User: How can a small helical binder cover a patch of mostly greasy strand residues, edged by charged loops, without burying polar groups that lack partners? The target is the biotin carboxyl carrier protein subunit of acetyl-CoA carboxylase from a Chloroflexota bacterium.

Target: MVTKAILIIDGIPYEVMIRGELVTVDGKPFAVHVADDGVHLTHKTYSVEVDGGIVTVDGITHRLEWKRPQTPVAAAQQSTTATSTSAEGAVTAIMPGKIVDLRVREGDAVSEGDMLVVLEAMKMENELKAPQSGTVRAVHVQVGDDVEQHQVLVEIE

Starting binder: SELRRIFRERARAIRAAGGRSSYKMYLLYLAYMYDRARREGDEEAIEEILKEFTKIMVAIIMEYRNN

A model of the two together, with the target as the first chain:
């Protein structure tokens, strides 16, 4: 799972990427800890409030806009380099929990969005769905299994 | 909404757990719940979840900007 955005704060653009443990702003990595009292970073804990296009950081107001980084030109350049390999078919546990339902088995054909696995955590059922259409290459769990965050559950090719 | 309530309770529990592994779980939980809220059309939950993403991203940018 990747979260990628361009945030414009007081007219200045910043590219933010969050992928698993990696958090970067304009390519610079950051260690982040989120707790009840705010967002903990290296130099301080930030208290942030959001109200539409206005954000308040430690009582100081800033203007916020969001932009997506994708363009048709960027997509075309990505196609030019399309010889790289990818492991995008892995379905992983989003949090520790117990497998309570399994809707697929090795060799099944699935479509993007098909429900594969139901993970129960903290009295909540979390439906994990196919990230792409394809064939189930492997299933690494069964109903009743306890799983850890990031544990690979199902692979689709 | 019920989804918004569930999100808030679980997010609080993840934050209360502390440590480095808890922030990874929190971010992945936000992404998962956002996708679910979008699919269910739960605008109230979507707004709540996006607010949390925005808080994290803004804090990181302020750290970057000021240091």
């Amino acid at each position: 799972m990747v979260t990628k955005a361009i945030l414009i704060i007081d007219g200045i653009p910043y590219e933010v990427m969050i992928r698993g443990e990696l958090v970067t702003v304009d390519g610079k990595p950051f260690a982040v800890h989120v707790a009840d009292d705010g967002v903990h970073l290296t130099h301080k804990t930030y208290s942030v409030e959001v109200d539409g296009g206005i954000v308040t950081v430690d009582g100081i107001t800033h203007r916020l806009e969001w932009k997506r980084p994708q363009t048709p030109v960027a997509a075309a350049q990505q196609s030019t380099t399309a010889t790289s390999t990818s492991a995008e078919g892995a379905v992983t546990a989003i949090m520790p929990g117990k497998i309570v339902d399994l809707r697929v088995r090795e060799g099944d054909a699935v479509s993007e969005g098909d429900m594969l696995v139901v993970l129960e955590a903290m009295k909540m059922e979390n439906e994990l769905k196919a990230p792409q259409s394809g064939t189930v290459r492997a299933v690494h769990v069964q109903v009743g299994d306890d799983v850890e965050q990031h544990q690979v559950l199902v692979e689709i090719e | 909404s019920e989804l918004r309530r569930i999100f808030r309770e679980r997010a609080r529990a993840i934050r209360a757990a502390g440590g480095r592994s808890s922030y990874k779980m929190y971010l992945l939980y936000l992404a998962y719940m956002y996708d679910r809220a979008r699919r269910e059309g739960d605008e109230e939950a979507i707004e709540e979840i996006l607010k949390e993403f925005t808080k994290i991203m803004v804090a990181i940018i302020m750290e970057y900007r000021n240091n």

Expert: The binder lays its third helix across those strands, with the other helices alongside. All structures and outcomes here are computed, with no measured affinities behind them.

User: Is a binder with p.Ile14Leu and p.Tyr23Phe expected to keep, gain or lose binding?

Expert: It is predicted to gain greatly, and becomes the current lead. In helix 2, Tyr23 touches target Val32; Phe23 also reaches target Val23 and Val34. Shedding the hydroxyl plausibly suits these valines, though the edits are not separated. Binder position 14 makes no lasting contact either way.

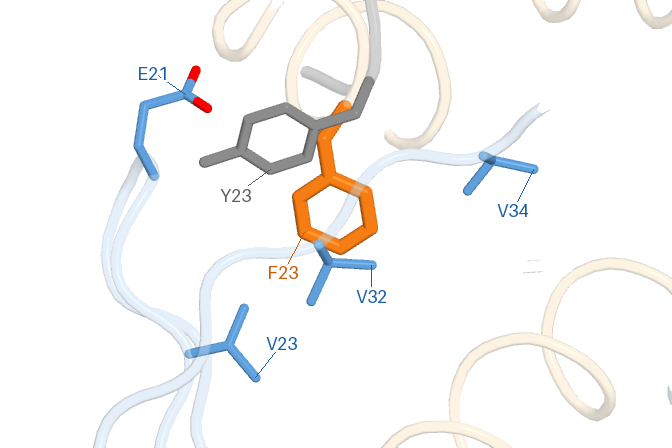
p.Tyr23Phe near target Val23, Val32 and Val34, with the old binder overlaid on the new pose (old side chain gray, new orange, target blue). Only one of the repeated predictions is pictured each time, with dashes for its possible hydrogen bonds; only those that persist from model to model count as bonds in the text.

User: True or false: p.Ser22Arg, p.Phe23Tyr and p.Arg65Met would boost affinity.

Expert: False; predicted affinity falls. Restored Tyr23 loses target Val34, and Met65 keeps target Tyr14 but gives up the salt bridge to target Asp10. Either might matter. Binder position 22 stays out of steady contact.

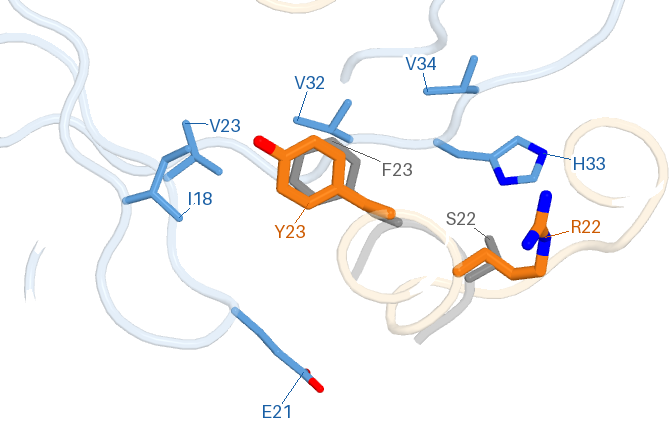
p.Phe23Tyr and p.Ser22Arg near target Val23, Val32 and Val34.

User: Do p.Lys51Ala and p.Ala59Arg compromise recognition?

Expert: Yes, modelled recognition suffers. Binder position 51 still touches target Val50. Ala59 nestles against target Val39 and Tyr46, whereas Arg59 trades that packing for a hydrogen bond to the Tyr46 backbone, suggesting a spot suited to something small.

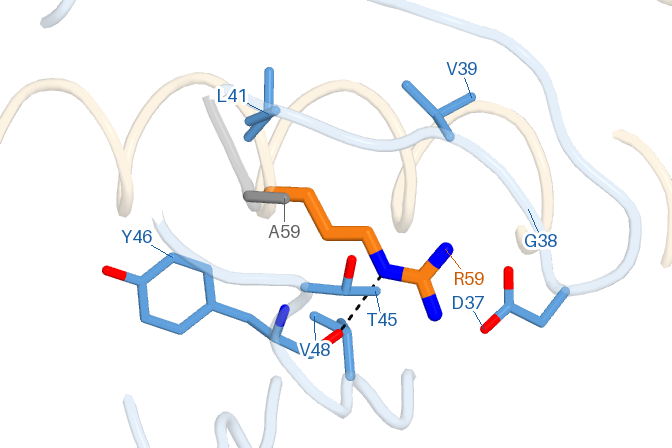
p.Ala59Arg near target Val39 and Tyr46.

User: Do p.Arg15Ile, p.Tyr64Leu and p.Arg65Tyr impair binding?

Expert: Yes, severely in the prediction, which finds no reliable placement. The edits remove binder salt bridges from Arg15 to target Asp36 and Arg65 to target Asp10, plus the Tyr64 ring that lies against target Tyr14 and Phe30 and hydrogen-bonds to target Asp26. The blame cannot be divided.

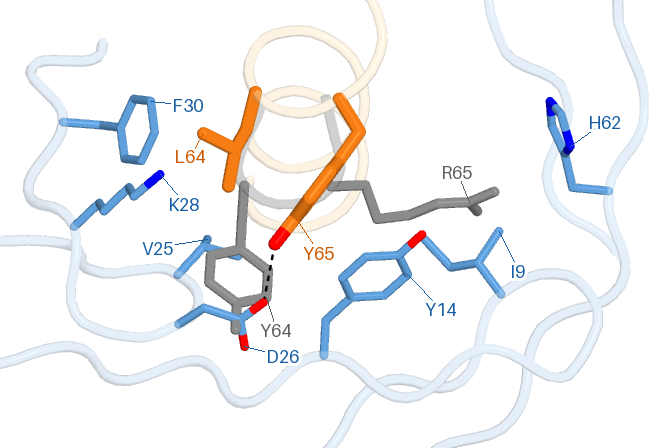
p.Tyr64Leu and p.Arg65Tyr near target Tyr14, Asp26 and Phe30.

User: Should p.Tyr26Phe, p.Ile60Met and p.Asn67Asp keep, gain or lose binding?

Expert: They are predicted to lose binding. Phe26 retains target Val34, and Asp67 gains a salt bridge to target Lys28. In helix 3, Met60 exchanges target Val16 and Phe30 for Thr24 and Val25, so it may fit less well than branched isoleucine.

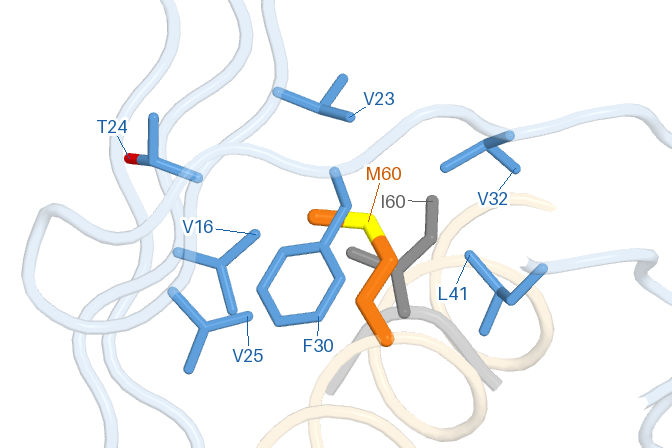
p.Ile60Met near target Val16, Thr24, Val25 and Phe30.

User: True or false: p.Tyr34Phe, p.Lys51Phe and p.Met57Val would raise affinity.

Expert: False; computed affinity drops. Phe34 lets go of target Met122, while Phe51 keeps target Val50. The shorter Val57 retains target Leu7 and Val16 but swaps Ile18 for Trp66, perhaps filling that hydrophobic surface less fully.

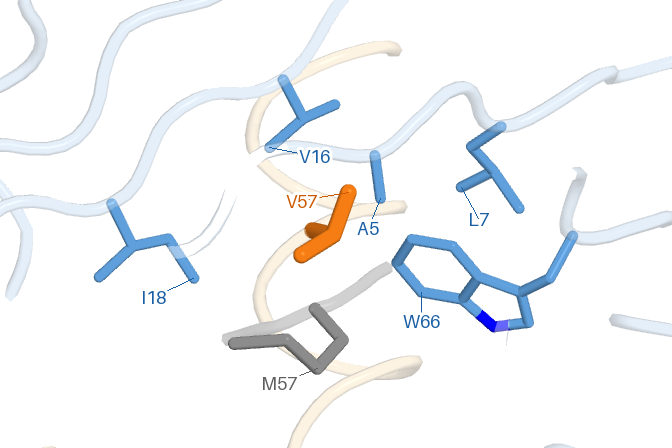
p.Met57Val near target Leu7, Val16, Ile18 and Trp66.

User: Do p.Ala31Ile, p.Asp35Ile and p.Ile60Thr compromise recognition?

Expert: No, predicted recognition improves, and this candidate becomes the current lead. Binder position 31 moves from target Met95 to Met122. Asp35 touches target Pro96; Ile35 adds target Met95 and Gln149, plausibly suiting this largely nonpolar loop better than a charge. Thr60, still branched, keeps target Val23 and Phe30, gains Val25 and releases Val16 and Val32. The credit belongs to the set.

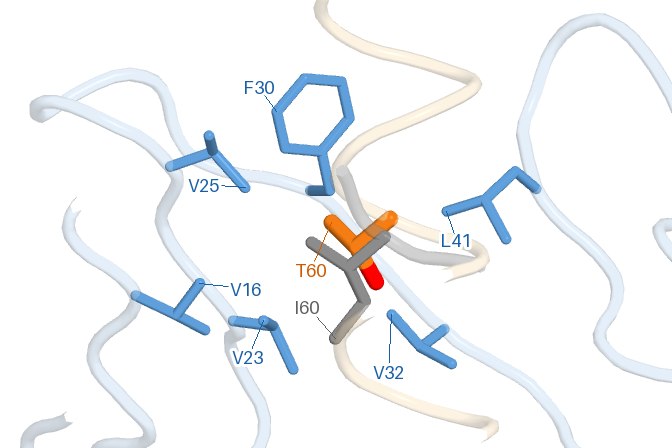
p.Ile60Thr near target Val23, Val25 and Phe30.

User: Do p.Met57Arg and p.Ala59Gly impair binding?

Expert: Yes, predicted binding is badly impaired, with no dependable bound structure. Met57 lies against target Leu7, Val16, Trp66 and Met124, where arginine would probably bury a charge. Gly59 removes the methyl touching target Val39 and Tyr46, and may loosen the helix.

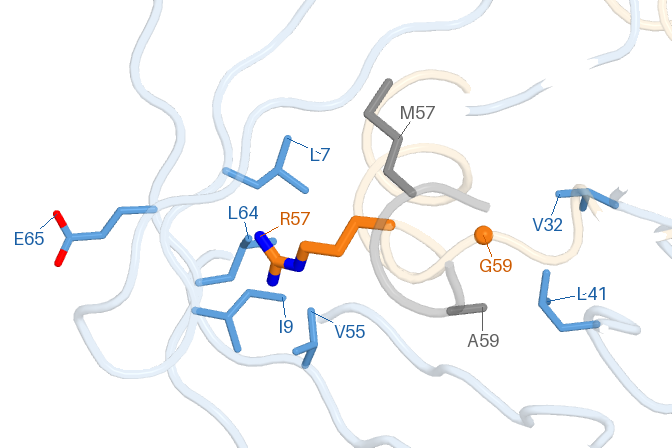
p.Met57Arg and p.Ala59Gly overlaid on the earlier pose, near target Leu7, Ile9, Val32 and Leu41.

User: Is the candidate with p.Lys24Glu and p.Ile56Tyr likely to keep, gain or lose binding?

Expert: A loss is predicted. Lys24 rests against target Glu21, and Glu24 puts a like charge there, probably repelling it despite a new backbone hydrogen bond. Bulkier Tyr56 leaves target Val34 for Val32 and Val39.

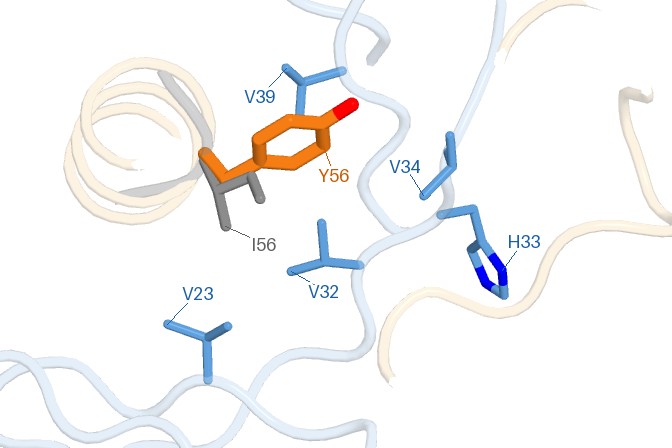
p.Ile56Tyr near target Val32, Val34 and Val39.

User: True or false: p.Tyr26His and p.Tyr34His would boost affinity.

Expert: False; modelled affinity goes down. His26 still meets target Val34 and His34 target Met122, but Tyr34's hydrogen bond to the Met122 backbone disappears, perhaps because histidine is shorter.

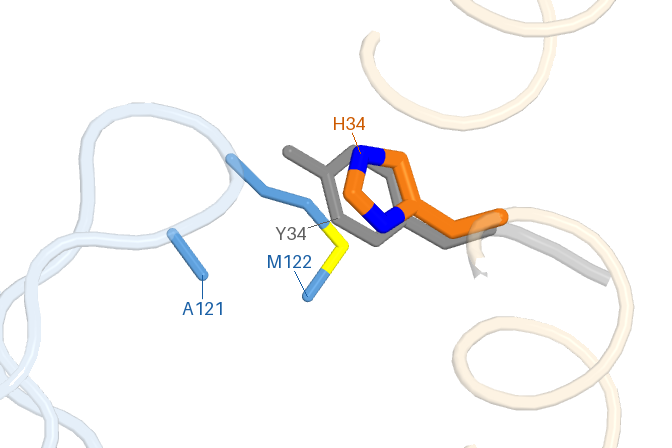
p.Tyr34His near target Ala121 and Met122.

User: Do p.Arg15Lys and p.Thr60Met compromise recognition?

Expert: Yes, predicted recognition weakens. Lys15 keeps arginine's packing but not its salt bridge to target Asp36. Met60 gains target Val32 and loses Val25 and Phe30. Both candidates carrying Met60 lose that ring and fare worse, hinting at a poor fit.

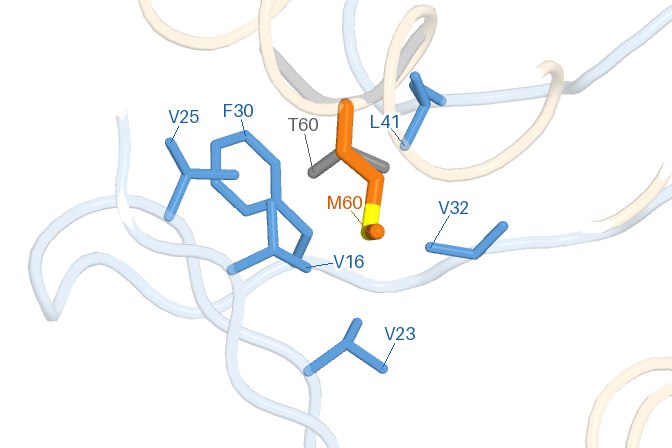
p.Thr60Met near target Val25, Phe30 and Val32.

User: Do p.Arg12Met and p.Ala16Phe impair binding?

Expert: No; predicted binding is about the same, and the current lead stays. These helix 1 positions only graze target Asp36. Met12 still does and Phe16 makes no lasting contact, so the nonpolar side chains apparently find little to cover.

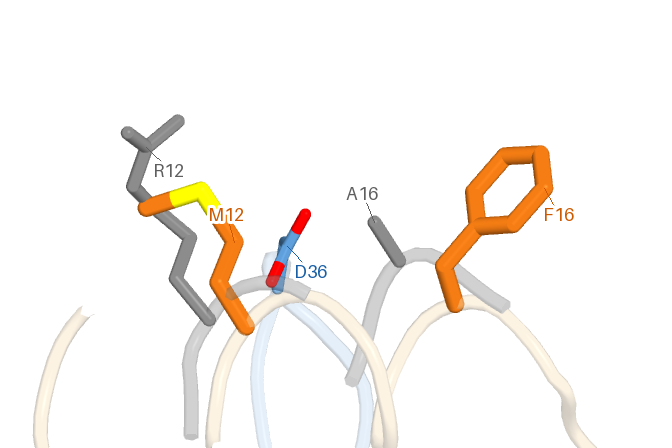
p.Arg12Met and p.Ala16Phe near target Asp36.

User: Would p.Leu27Ile and p.Glu63Ser keep, gain or lose binding?

Expert: They are expected to keep it about level, and are not carried forward. Ile27 settles against target Ile18, which Leu27 only brushes. Ser63 retains packing on target Phe30, Leu41 and Tyr46 but loses glutamate's side-chain hydrogen bonds to target Thr42, His43 and Tyr46. Those bonds may be dispensable, or offset by Ile27.

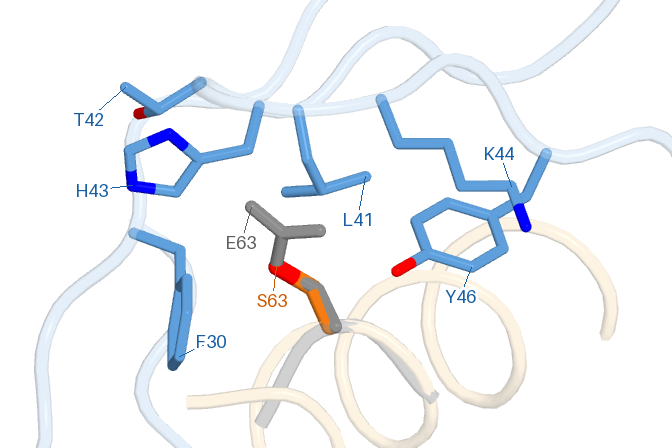
p.Glu63Ser near target Thr42, His43 and Tyr46.

User: True or false: p.Arg8Glu and p.Tyr29Leu would raise affinity.

Expert: True; predicted affinity rises, making this the current lead. Neither position holds a steady target contact just before or after, so direct contacts do not explain it. Elsewhere, binder Leu27 gains target Ile18, and binder Arg15 swaps its salt bridge with target Asp36 for a backbone hydrogen bond.

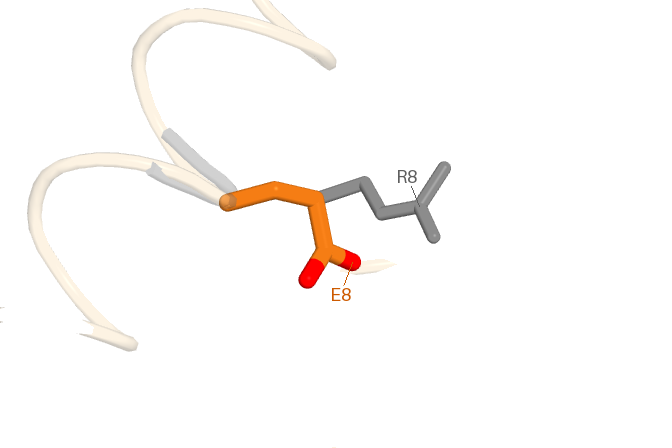
p.Arg8Glu, with no target residue close enough to draw.

User: Do p.Ala16Glu and p.Arg65Glu compromise recognition?

Expert: No, modelled recognition is essentially unaffected, and the current lead stands. Glu16 brings a like charge near target Asp36, which Ala16 only skims. Glu65 packs and hydrogen-bonds with target Tyr14 as Arg65 does. Arginine's earlier salt bridge is already absent, which may explain the tolerance.

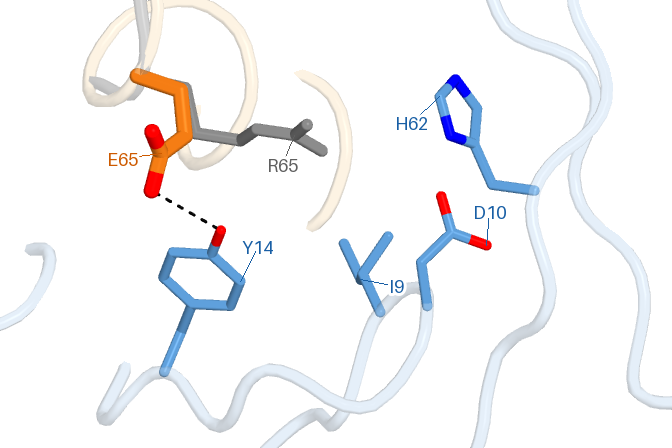
p.Arg65Glu near target Asp10 and Tyr14.

User: Do p.Ser22Met and p.Thr60Ala impair binding?

Expert: Yes, computed binding is impaired. Met22 loses serine's faint contacts with target Glu21 and His33. Ala60 hardly reaches target Val23, Val25 and Phe30, against which threonine packs, so it probably leaves a gap.

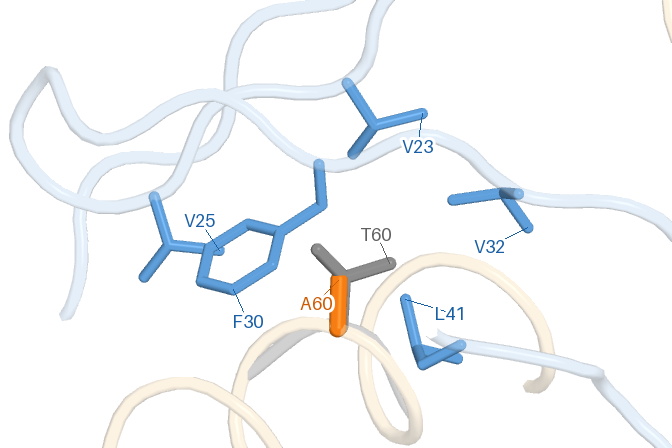
p.Thr60Ala near target Val23, Val25 and Phe30.

User: Are p.Gly18Leu and p.Asn67Trp expected to keep, gain or lose binding?

Expert: They are expected to lose binding. Leu18 forfeits glycine's backbone hydrogen bond to target His33, possibly by reshaping the binder's loop. Trp67 spreads over target Lys28, Phe30 and His43 but drops asparagine's hydrogen bond to His43.

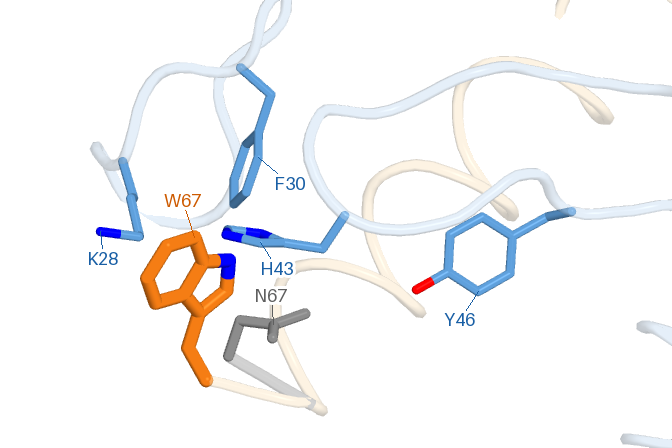
p.Asn67Trp near target Lys28, Phe30 and His43.

User: Which design is best overall?

Expert: The one carrying p.Arg8Glu, p.Ile14Leu, p.Tyr23Phe, p.Tyr29Leu, p.Ala31Ile, p.Asp35Ile and p.Ile60Thr. It is predicted to bind far better than the start, with a confidently modelled interface.

Final binder: SELRRIFEERARALRAAGGRSSFKMYLLLLIYMYIRARREGDEEAIEEILKEFTKIMVATIMEYRNN

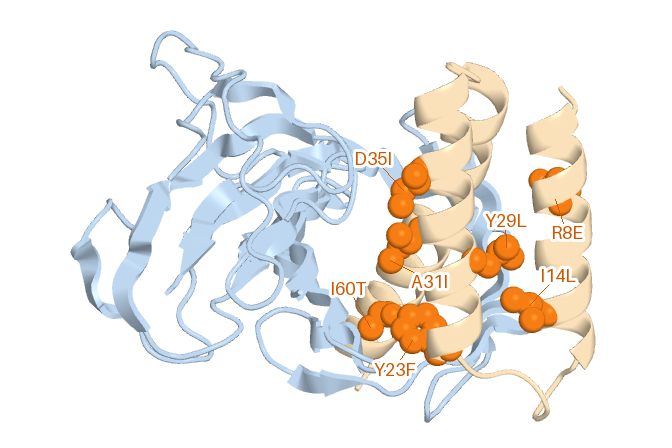
The final complex, target pale blue and binder pale orange, with side chains that differ from the start as orange spheres.

User: What does this target want from a binder?

Expert: The predictions favor a largely nonpolar helix 3 on the target's strands, though grouped edits make each preference an inference. Binder Met57, Val58, Ile61 and Met62 cover the surface around target Leu7, Ile9 and Val16. Binder position 59 suits small alanine, position 60 a compact branched residue such as threonine, and position 64 a ring beside target Tyr14 and Phe30.

In helix 2, they favor Phe23 against the target's valines, Ile35 against target Met95 and Pro96, and Tyr34 bonding to the target's Met122 backbone. At the rim, binder Gly18 and Asn67 supply hydrogen bonds worth keeping, while binder positions 12, 16, 63 and 65 look tolerant.

They disfavor arginine at binder positions 57 and 59, methionine or alanine at 60, and an acid facing target Glu21.